# Fitting a nanobody to a tetratricopeptide repeat protein

How does a binder grip a surface that is partly oily and partly charged? Burying hydrophobic side chains is usually favourable, but polar groups buried alongside them give up water and need new partners. This site, formed by helices and a connecting loop on a tetratricopeptide repeat protein from a Planctomycetota bacterium, posed that problem to a nanobody.

Target sequence: MFQKALEGRNDSTREVAEVRVLMARCLTQMGEPDKAASELKDVQPRLSPQDAELVKEFETAWREVEDTKRLGKDEIERRRATARADKN

Starting nanobody: QVQLVESGGGSVQAGGSLRLSCAASGSILSRNLVGWYRQAPGKQRELVAAIFVLGKASYADFVKGRFTISRDNAKNTVYLQMNSLKPEDTAVYYCKARDHDYYPSGPSYDYWGQGTQVTVSS

Structure prediction before any mutation:
Amino acid sequence: MFQKALEGRNDSTREVAEVRVLMARCLTQMGEPDKAASELKDVQPRLSPQDAELVKEFETAWREVEDTKRLGKDEIERRRATARADKN
Amino acid sequence: QVQLVESGGGSVQAGGSLRLSCAASGSILSRNLVGWYRQAPGKQRELVAAIFVLGKASYADFVKGRFTISRDNAKNTVYLQMNSLKPEDTAVYYCKARDHDYYPSGPSYDYWGQGTQVTVSS
């Protein structure tokens, strides 16, 4: 009884963390990488270092956030440079 | 070839401190979970501490606040500060990182250092 209840709680906690990682990936694809980053920061304390597959999903989601923020900054700078050239 | 290089081991009296370092080239230590493991003679290798990519640390119960894992991304280095050392901490300490492709369906690969000896005398 106690062992089964503990296992169910652990499964639910892992399931919630997995869903939040997937939600972060969706937020990034929707162009909201800052919201995705906040989700991942909240998820991190729930991770077990021994859960290799969830850790891998988490790391993938973070890499997507980083890349989206970097590409977004590059695009903004490209548009500013074009606007300056057009004034000439 | 990716290599993790541990350093900072040595001999110390009980109650003493050591700081272990794990260095690598590239981004393997900054983009992945990094763990310190130890193996005493006749025992299985066991997790001591891990640091997640966003900086959260996790510790084995036997650490009891004596060790601190940290990462310096500018130096591509992960540290294990070991305080209040006990003879039971005597072991070879290993740094581990698991790298993987950009997306989760790709392969994963474990990298281990060669280890650094820690010896704690009573």
């Amino acid at each position: 009884m106690f062992q089964k209840a503990l296992e169910g709680r652990n499964d639910s906690t892992r399931e919630v963390a997995e869903v939040r990682v997937l939600m972060a990936r969706c937020l990034t694809q929707m162009g909201e990488p800052d919201k995705a980053a906040s989700e991942l920061k909240d998820v991190q304390p729930r991770l077990s270092p021994q859960d290799a597959e969830l850790v891998k999903e988490f790391e993938t989601a973070w890499r997507e956030v980083e890349d989206t923020k970097r590409l977004g900054k590059d695009e903004i700078e490209r548009r500013r440079a074009t606007a300056r050239a057009d004034k000439n | 070839q990716v290599q993790l290089v541990e350093s900072g081991g040595g001999s110390v009296q009980a109650g003493g401190s050591l700081r272990l370092s794990c260095a690598a080239s590239g981004s393997i230590l900054s983009r992945n979970l990094v763990g310190w493991y130890r193996q005493a003679p006749g025992k299985q290798r066991e997790l001591v501490a891990a640091i997640f990519v966003l900086g959260k640390a996790s510790y084995a119960d036997f650490v009891k606040g004596r060790f601190t894992i940290s990462r310096d991304n500018a130096k591509n280095t992960v540290y294990l500060q070991m305080n209040s050392l006990k003879p039971e901490d005597t072991a070879v300490y290993y740094c581990k990182a698991r790298d993987h492709d950009y997306y989760p369906s790709g392969p994963s690969y474990d990298y281990w250092g060669q280890g650094t000896q820690v010896t704690v005398s009573s």

Every structure and binding verdict here came from computation, and none was measured. Numbering runs sequentially along each chain, without an antibody numbering scheme.

In the starting model, the nanobody's CDR2 loop lay against the target's Q44, P49, F58 and W62. CDR3 met the more polar face around target K56, E59 and R63, while CDR1 reached both regions. Each trial made one substitution in the template, the best design up to that point.

## Trial 1: Y102W

Under the Y102W variant, predicted interaction with the target was disfavoured. This CDR3 tyrosine had hydrogen bonded to target D67. Tryptophan instead rested against D67, I76 and R80, and the salt bridge from binder R31 to target E66 disappeared. The larger ring apparently gained too little from its mostly charged neighbours, and the starting design remained the template.

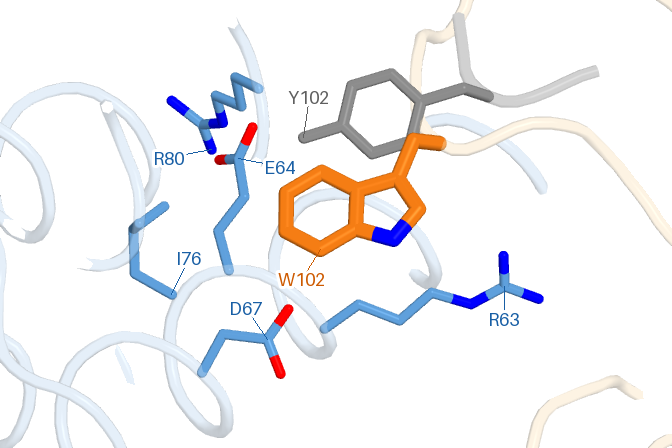
Y102W near target D67, I76 and R80, with the old side chain gray, the new one orange and target residues blue. The close-ups each come from a single predicted structure, whose polar contacts are dashed; the text counts only contacts that most of the models share.

## Trial 2: S108K

With S108K in CDR3, predicted binding went down sharply. The serine had hydrogen bonded to target K56, whereas the lysine variant could not be placed reliably on the target. Replacing a short hydroxyl with a long, positive side chain beside another lysine plausibly caused both crowding and repulsion.

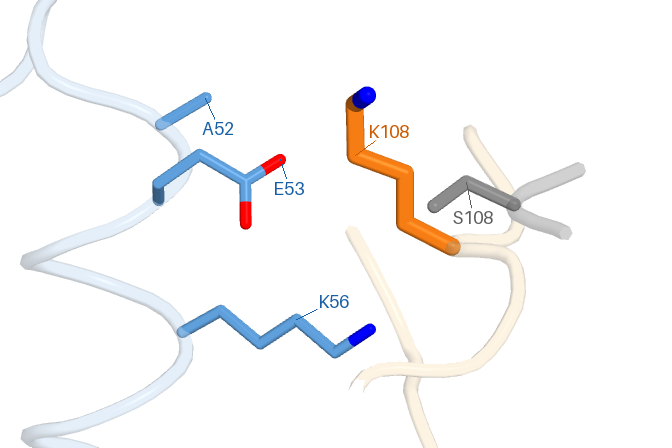
S108K with target A52, E53 and K56.

## Trial 3: L54P

For L54P, the computed call was a steep fall in binding. This CDR2 leucine had nestled among target L40, K41, Q44, F58 and W62, with its backbone hydrogen bonded to Q44. The variant had no convincing binding mode. Proline has less reach and a constrained backbone, so it may have spoiled both the packing and the turn.

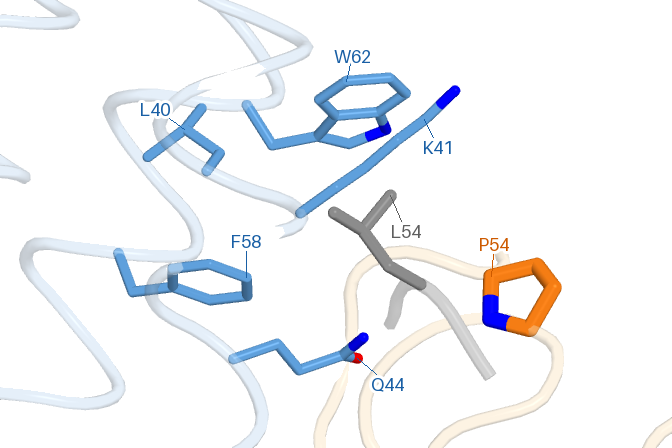
L54P laid onto the template's pose, among target L40, K41, Q44, F58 and W62.

## Trial 4: Y102R

For predicted binding, Y102R was beneficial, and it became the template. The contacts did not explain why: arginine gave up the tyrosine's hydrogen bond to target D67 and only grazed T60 and R63. The bridge from binder R31 to target E66 vanished here too, so its loss alone was unlikely to account for the tryptophan result.

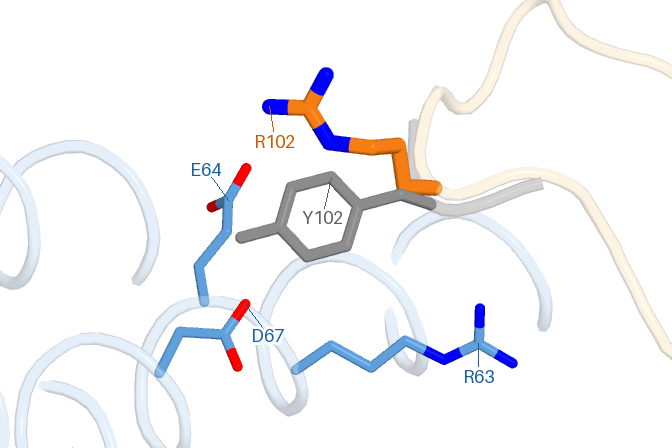
Y102R with target R63, E64 and D67.

## Trial 5: L33S

According to the model, L33S left the nanobody binding far less tightly. In CDR1, L33 had packed against target P49 and V55 while its backbone hydrogen bonded to E59. No dependable pose emerged with serine. A small polar side chain probably left that hydrophobic patch poorly covered.

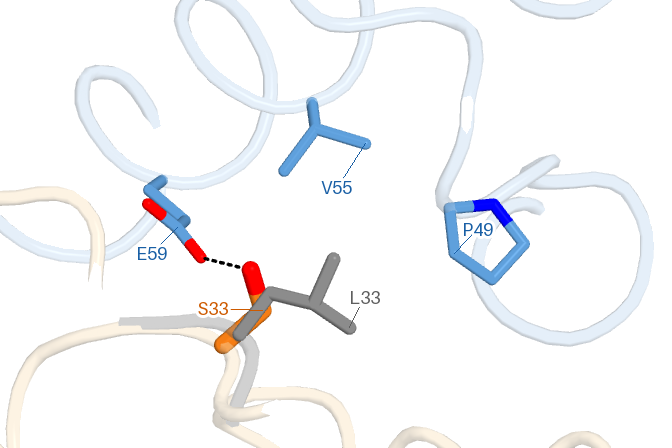
L33S with target P49, V55 and E59.

## Trial 6: F52Y

Under F52Y, the modelled interaction was disfavoured. The CDR2 phenylalanine had lain against target Q44, L47 and P49. Tyrosine kept those contacts and added a hydrogen bond to the backbone of target L47. That bond may not have repaid the cost of stripping water from the hydroxyl and fitting it into a snug space.

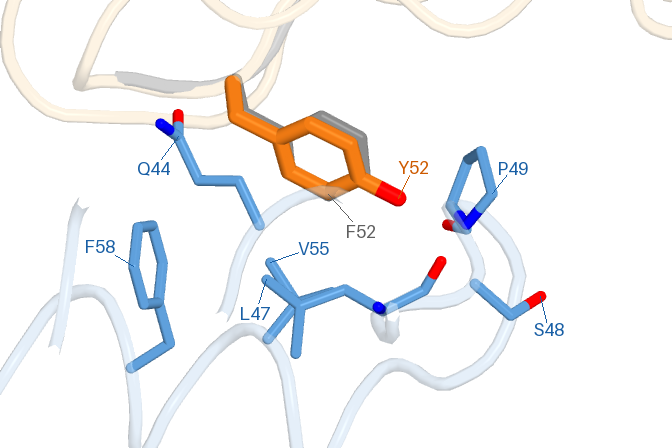
F52Y with target Q44, L47, S48, P49, V55 and F58.

## Trial 7: R102G

When R102G was made, predicted binding went up, and glycine replaced arginine in the template. Where arginine had merely brushed target T60 and R63, G102 formed a backbone hydrogen bond to T60. Its neighbour, binder Y103, gained a backbone hydrogen bond to target K56. Glycine can adopt backbone angles that other residues find costly, which may have let CDR3 settle against the helix.

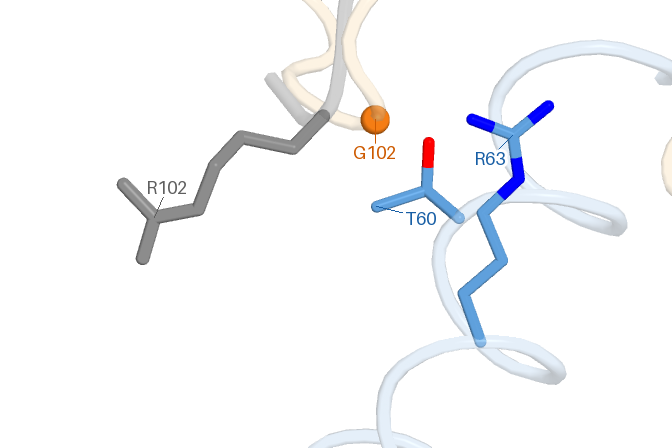
R102G with target T60 and R63.

## Trial 8: N32Q

The prediction for N32Q was that binding dropped heavily. N32, in CDR1, had hydrogen bonded to target R63. Glutamine offered the same amide on a side chain one carbon longer, yet the model could not settle on a complex. The exact position of that amide seemed to matter.

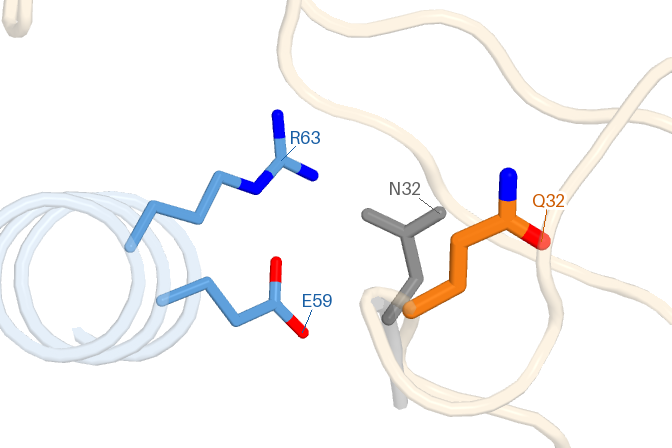
N32Q laid onto the template's pose, near target E59 and R63.

## Trial 9: G106I

For computed binding, G106I was very harmful. This CDR3 glycine had made a backbone hydrogen bond to target K56, and isoleucine kept it, so the contacts left the drop unexplained. One possibility was that a bulky, branched residue strained a loop shape that came easily to glycine.

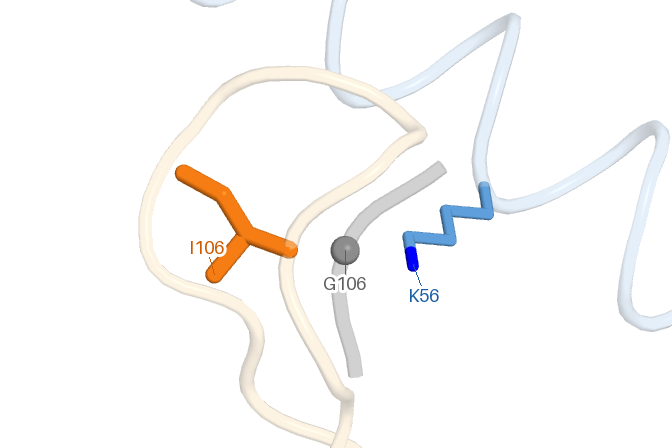
G106I beside target K56.

## Trial 10: N32P

N32P was expected to leave the nanobody binding much less tightly. Proline removed the CDR1 amide that had bonded to target R63 and restricted the backbone, and no trustworthy pose was found. Together with N32Q, this suggested that the position needed both asparagine's chemistry and its dimensions.

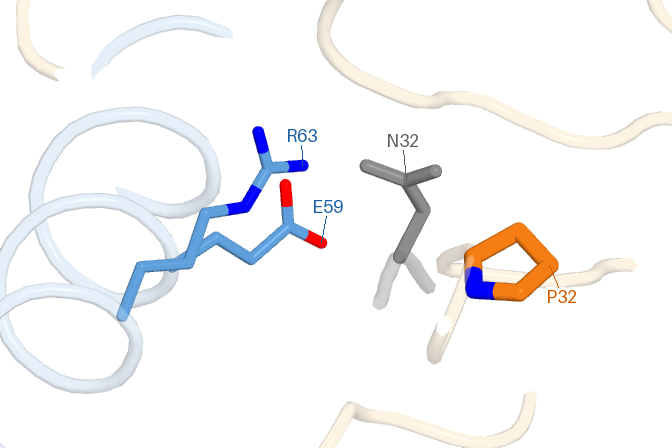
N32P laid onto the template's pose, near target E59 and R63.

## Trial 11: S105Y

Under S105Y, predicted interaction was strongly disfavoured. This CDR3 serine had made only glancing contact with target K56, but the tyrosine variant lacked a reliable pose. So light a contact hardly explained the loss. The ring may have been too large for the space, or disturbed the neighbouring backbone bonds to target K56.

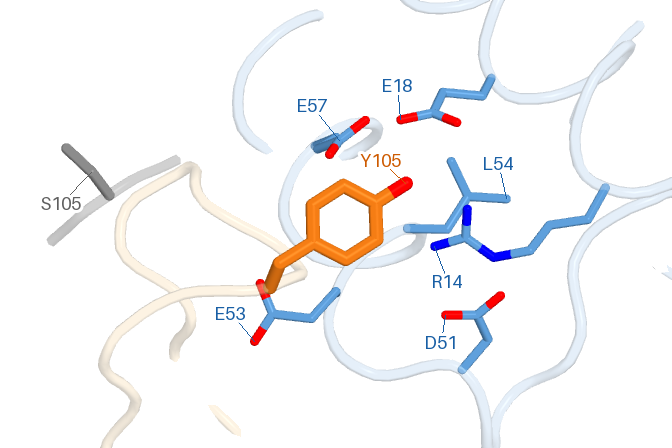
S105Y laid onto the template's pose, with target R14, E18, D51, E53, L54 and E57.

## Trial 12: K56R

With K56R in the nanobody's CDR2, modelled binding went down. Like the lysine, arginine packed against target Q44 and P45 and made a backbone hydrogen bond to Q44. Binder R31 even gained a backbone hydrogen bond to target R63. The charge was conserved, and nothing in the contacts accounted for the decline.

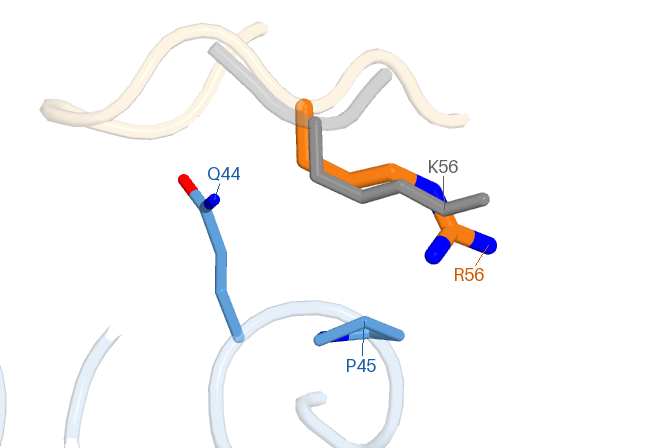
Binder K56R beside target Q44 and P45.

## Trial 13: G106P

For G106P, the computed verdict was a large loss of binding. Proline retained the glycine's backbone hydrogen bond to target K56, but binder Y103 and P104 lost theirs. Binder R31 regained its salt bridge to target E66 without rescuing the design. As with isoleucine, a less flexible residue probably suited this part of CDR3 poorly.

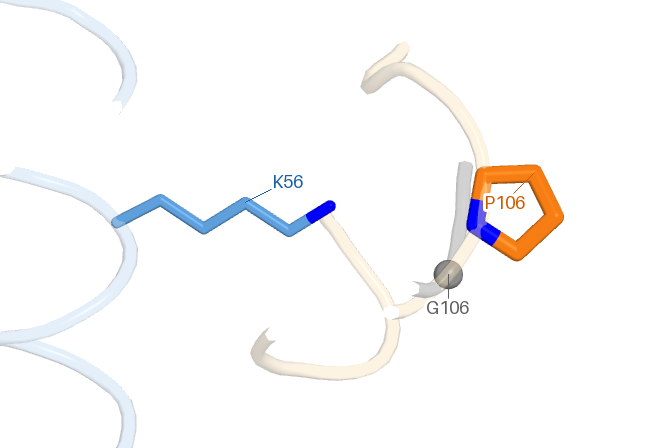
G106P beside target K56.

## Trial 14: G102F

For predicted binding, G102F was severely damaging. The glycine's backbone hydrogen bond to target T60 disappeared, as did the one from binder Y103 to target K56. In exchange, phenylalanine only skimmed target T60, R63, E64 and D67, a polar surface with little to offer a hydrophobic ring.

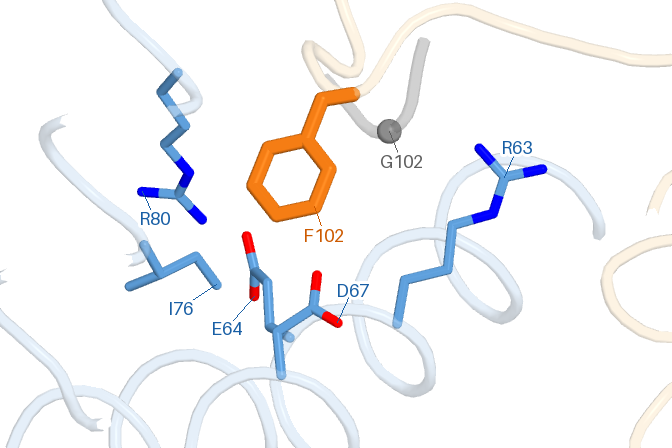
G102F with the template laid onto the new pose, showing target R63, E64, D67, I76 and R80.

## Trial 15: G102N

In the model, G102N left the nanobody binding far less tightly. Asparagine lost the bond to target T60 and found no lasting contact. Binder Y103 now leaned on target K56 and T60, but it and binder P104 lost their backbone bonds to K56. The salt bridge from binder D99 to target R63 also broke. Since even a modest polar residue did this, glycine's advantage probably lay in backbone freedom as well as size.

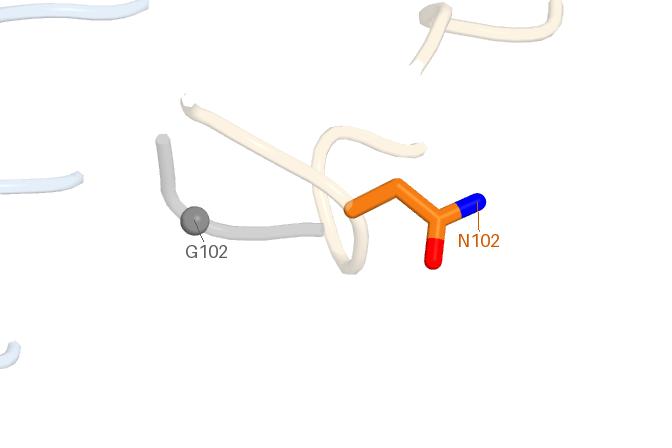
G102N with the template laid onto the new pose and no target residue close enough to draw.

## Trial 16: L54M

Under L54M, the computed interaction was heavily disfavoured. Methionine preserved the hydrophobic character of this CDR2 position, yet yielded no credible complex. The hollow formed by target L40, K41, Q44, F58 and W62 appeared to prefer leucine's branched shape to either a flexible, straight chain or a proline ring.

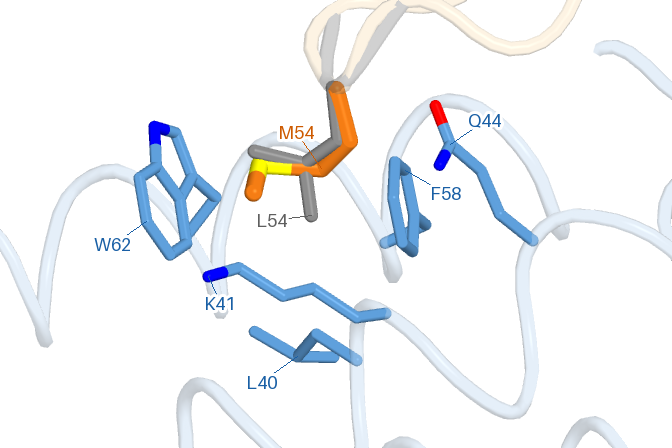
L54M laid onto the template's pose, among target L40, K41, Q44, F58 and W62.

## Trial 17: F52W

With F52W, predicted binding went down a long way. Phenylalanine had packed against target Q44, L47, S48 and P49, and tryptophan extended this to V55 and F58. However, binder L54 lost contact with target L40, and both it and binder G55 lost their backbone hydrogen bonds to Q44. The bigger ring seemingly pushed CDR2 out of place. Like F52Y, it suggested there was little room to enlarge this residue.

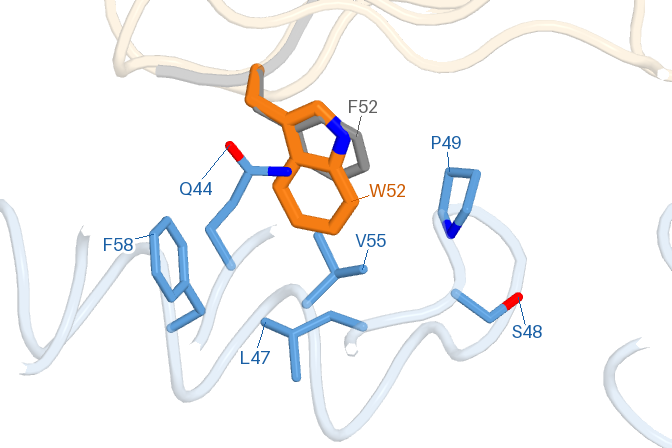
F52W with target Q44, L47, S48, P49, V55 and F58.

## Trial 18: S108Q

The call for S108Q was that predicted binding fell steeply. Glutamine could in principle have replaced the serine's hydrogen bond to target K56, but the variant's placement was unreliable. Because a neutral side chain fared badly here, as lysine had, excess length offered a better shared explanation than charge.

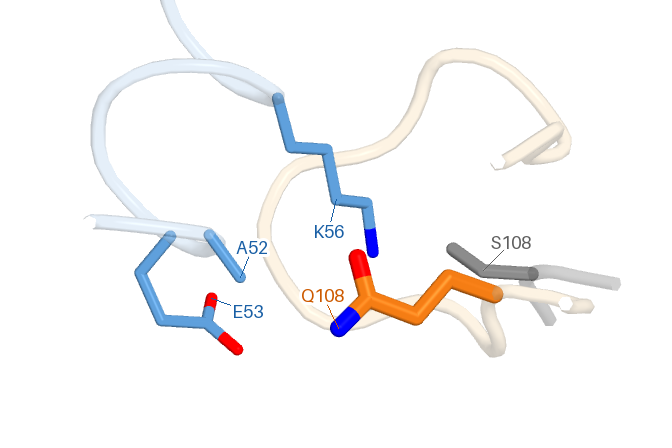
S108Q with target A52, E53 and K56.

## Trial 19: S58L

For modelled binding, S58L was highly detrimental. This CDR2 serine had sat against target P49. The variant adopted a different pose, with leucine against target L22, M23 and C26. Those contacts belonged to another arrangement altogether, and the likeliest reading was that leucine did not fit beside P49 in the original one.

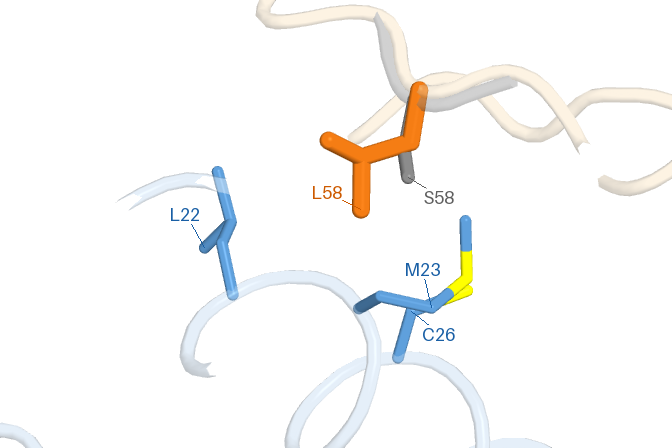
S58L with the template laid onto the new pose, showing target L22, M23 and C26.

## The resulting design

The best design came from trial 7. It differed from the start only by Y102G, reached through Y102R and then R102G. It was predicted to bind better than the starting nanobody, and its interface was modelled with confidence.

Final nanobody: QVQLVESGGGSVQAGGSLRLSCAASGSILSRNLVGWYRQAPGKQRELVAAIFVLGKASYADFVKGRFTISRDNAKNTVYLQMNSLKPEDTAVYYCKARDHDGYPSGPSYDYWGQGTQVTVSS

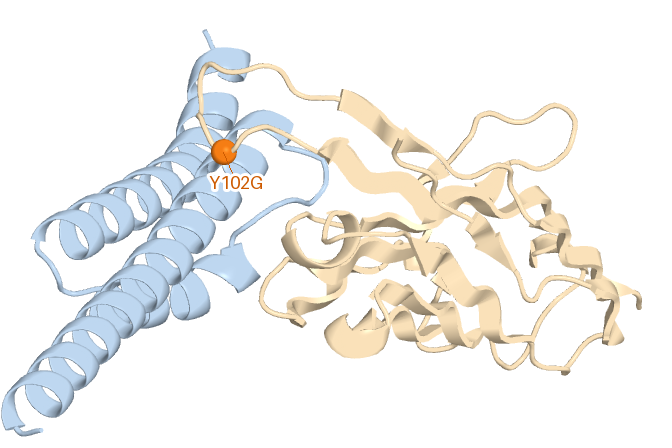
The whole final complex, with the target pale blue, the nanobody pale orange and the changed position, Y102G, marked by orange spheres.

## What this target wants from a binder

On the hydrophobic side, the predictions favoured closely matched shapes. Binder L54 filled the hollow by target L40, F58 and W62, while binder F52 and L33 covered the region around target P49. A small serine at binder position 58 suited the edge of that patch. Backbone bonds from binder L54, G55 and K56 tied CDR2 to target Q44, with lysine preferred to arginine at position 56.

On the polar side, they favoured short side chains and backbone hydrogen bonds. Target R63 was met by binder N32, D99 and H100, although the latter two were never varied. Target K56 was held by the hydroxyl of binder S108 and the backbones of Y103, P104 and G106. Glycine was the best residue tried at binder positions 102 and 106, probably because it let CDR3 adopt the shape these bonds required.

The predictions argued against larger residues at binder positions 52, 58, 105 and 108, a small polar residue at 33, and proline at 32, 54 or 106. Even conservative substitutions such as N32Q and L54M were costly, and an added contact was no guarantee of better predicted binding. The models favoured a binder that kept its hydrophobic fit exact and left CDR3 free to bring its backbone to the helix.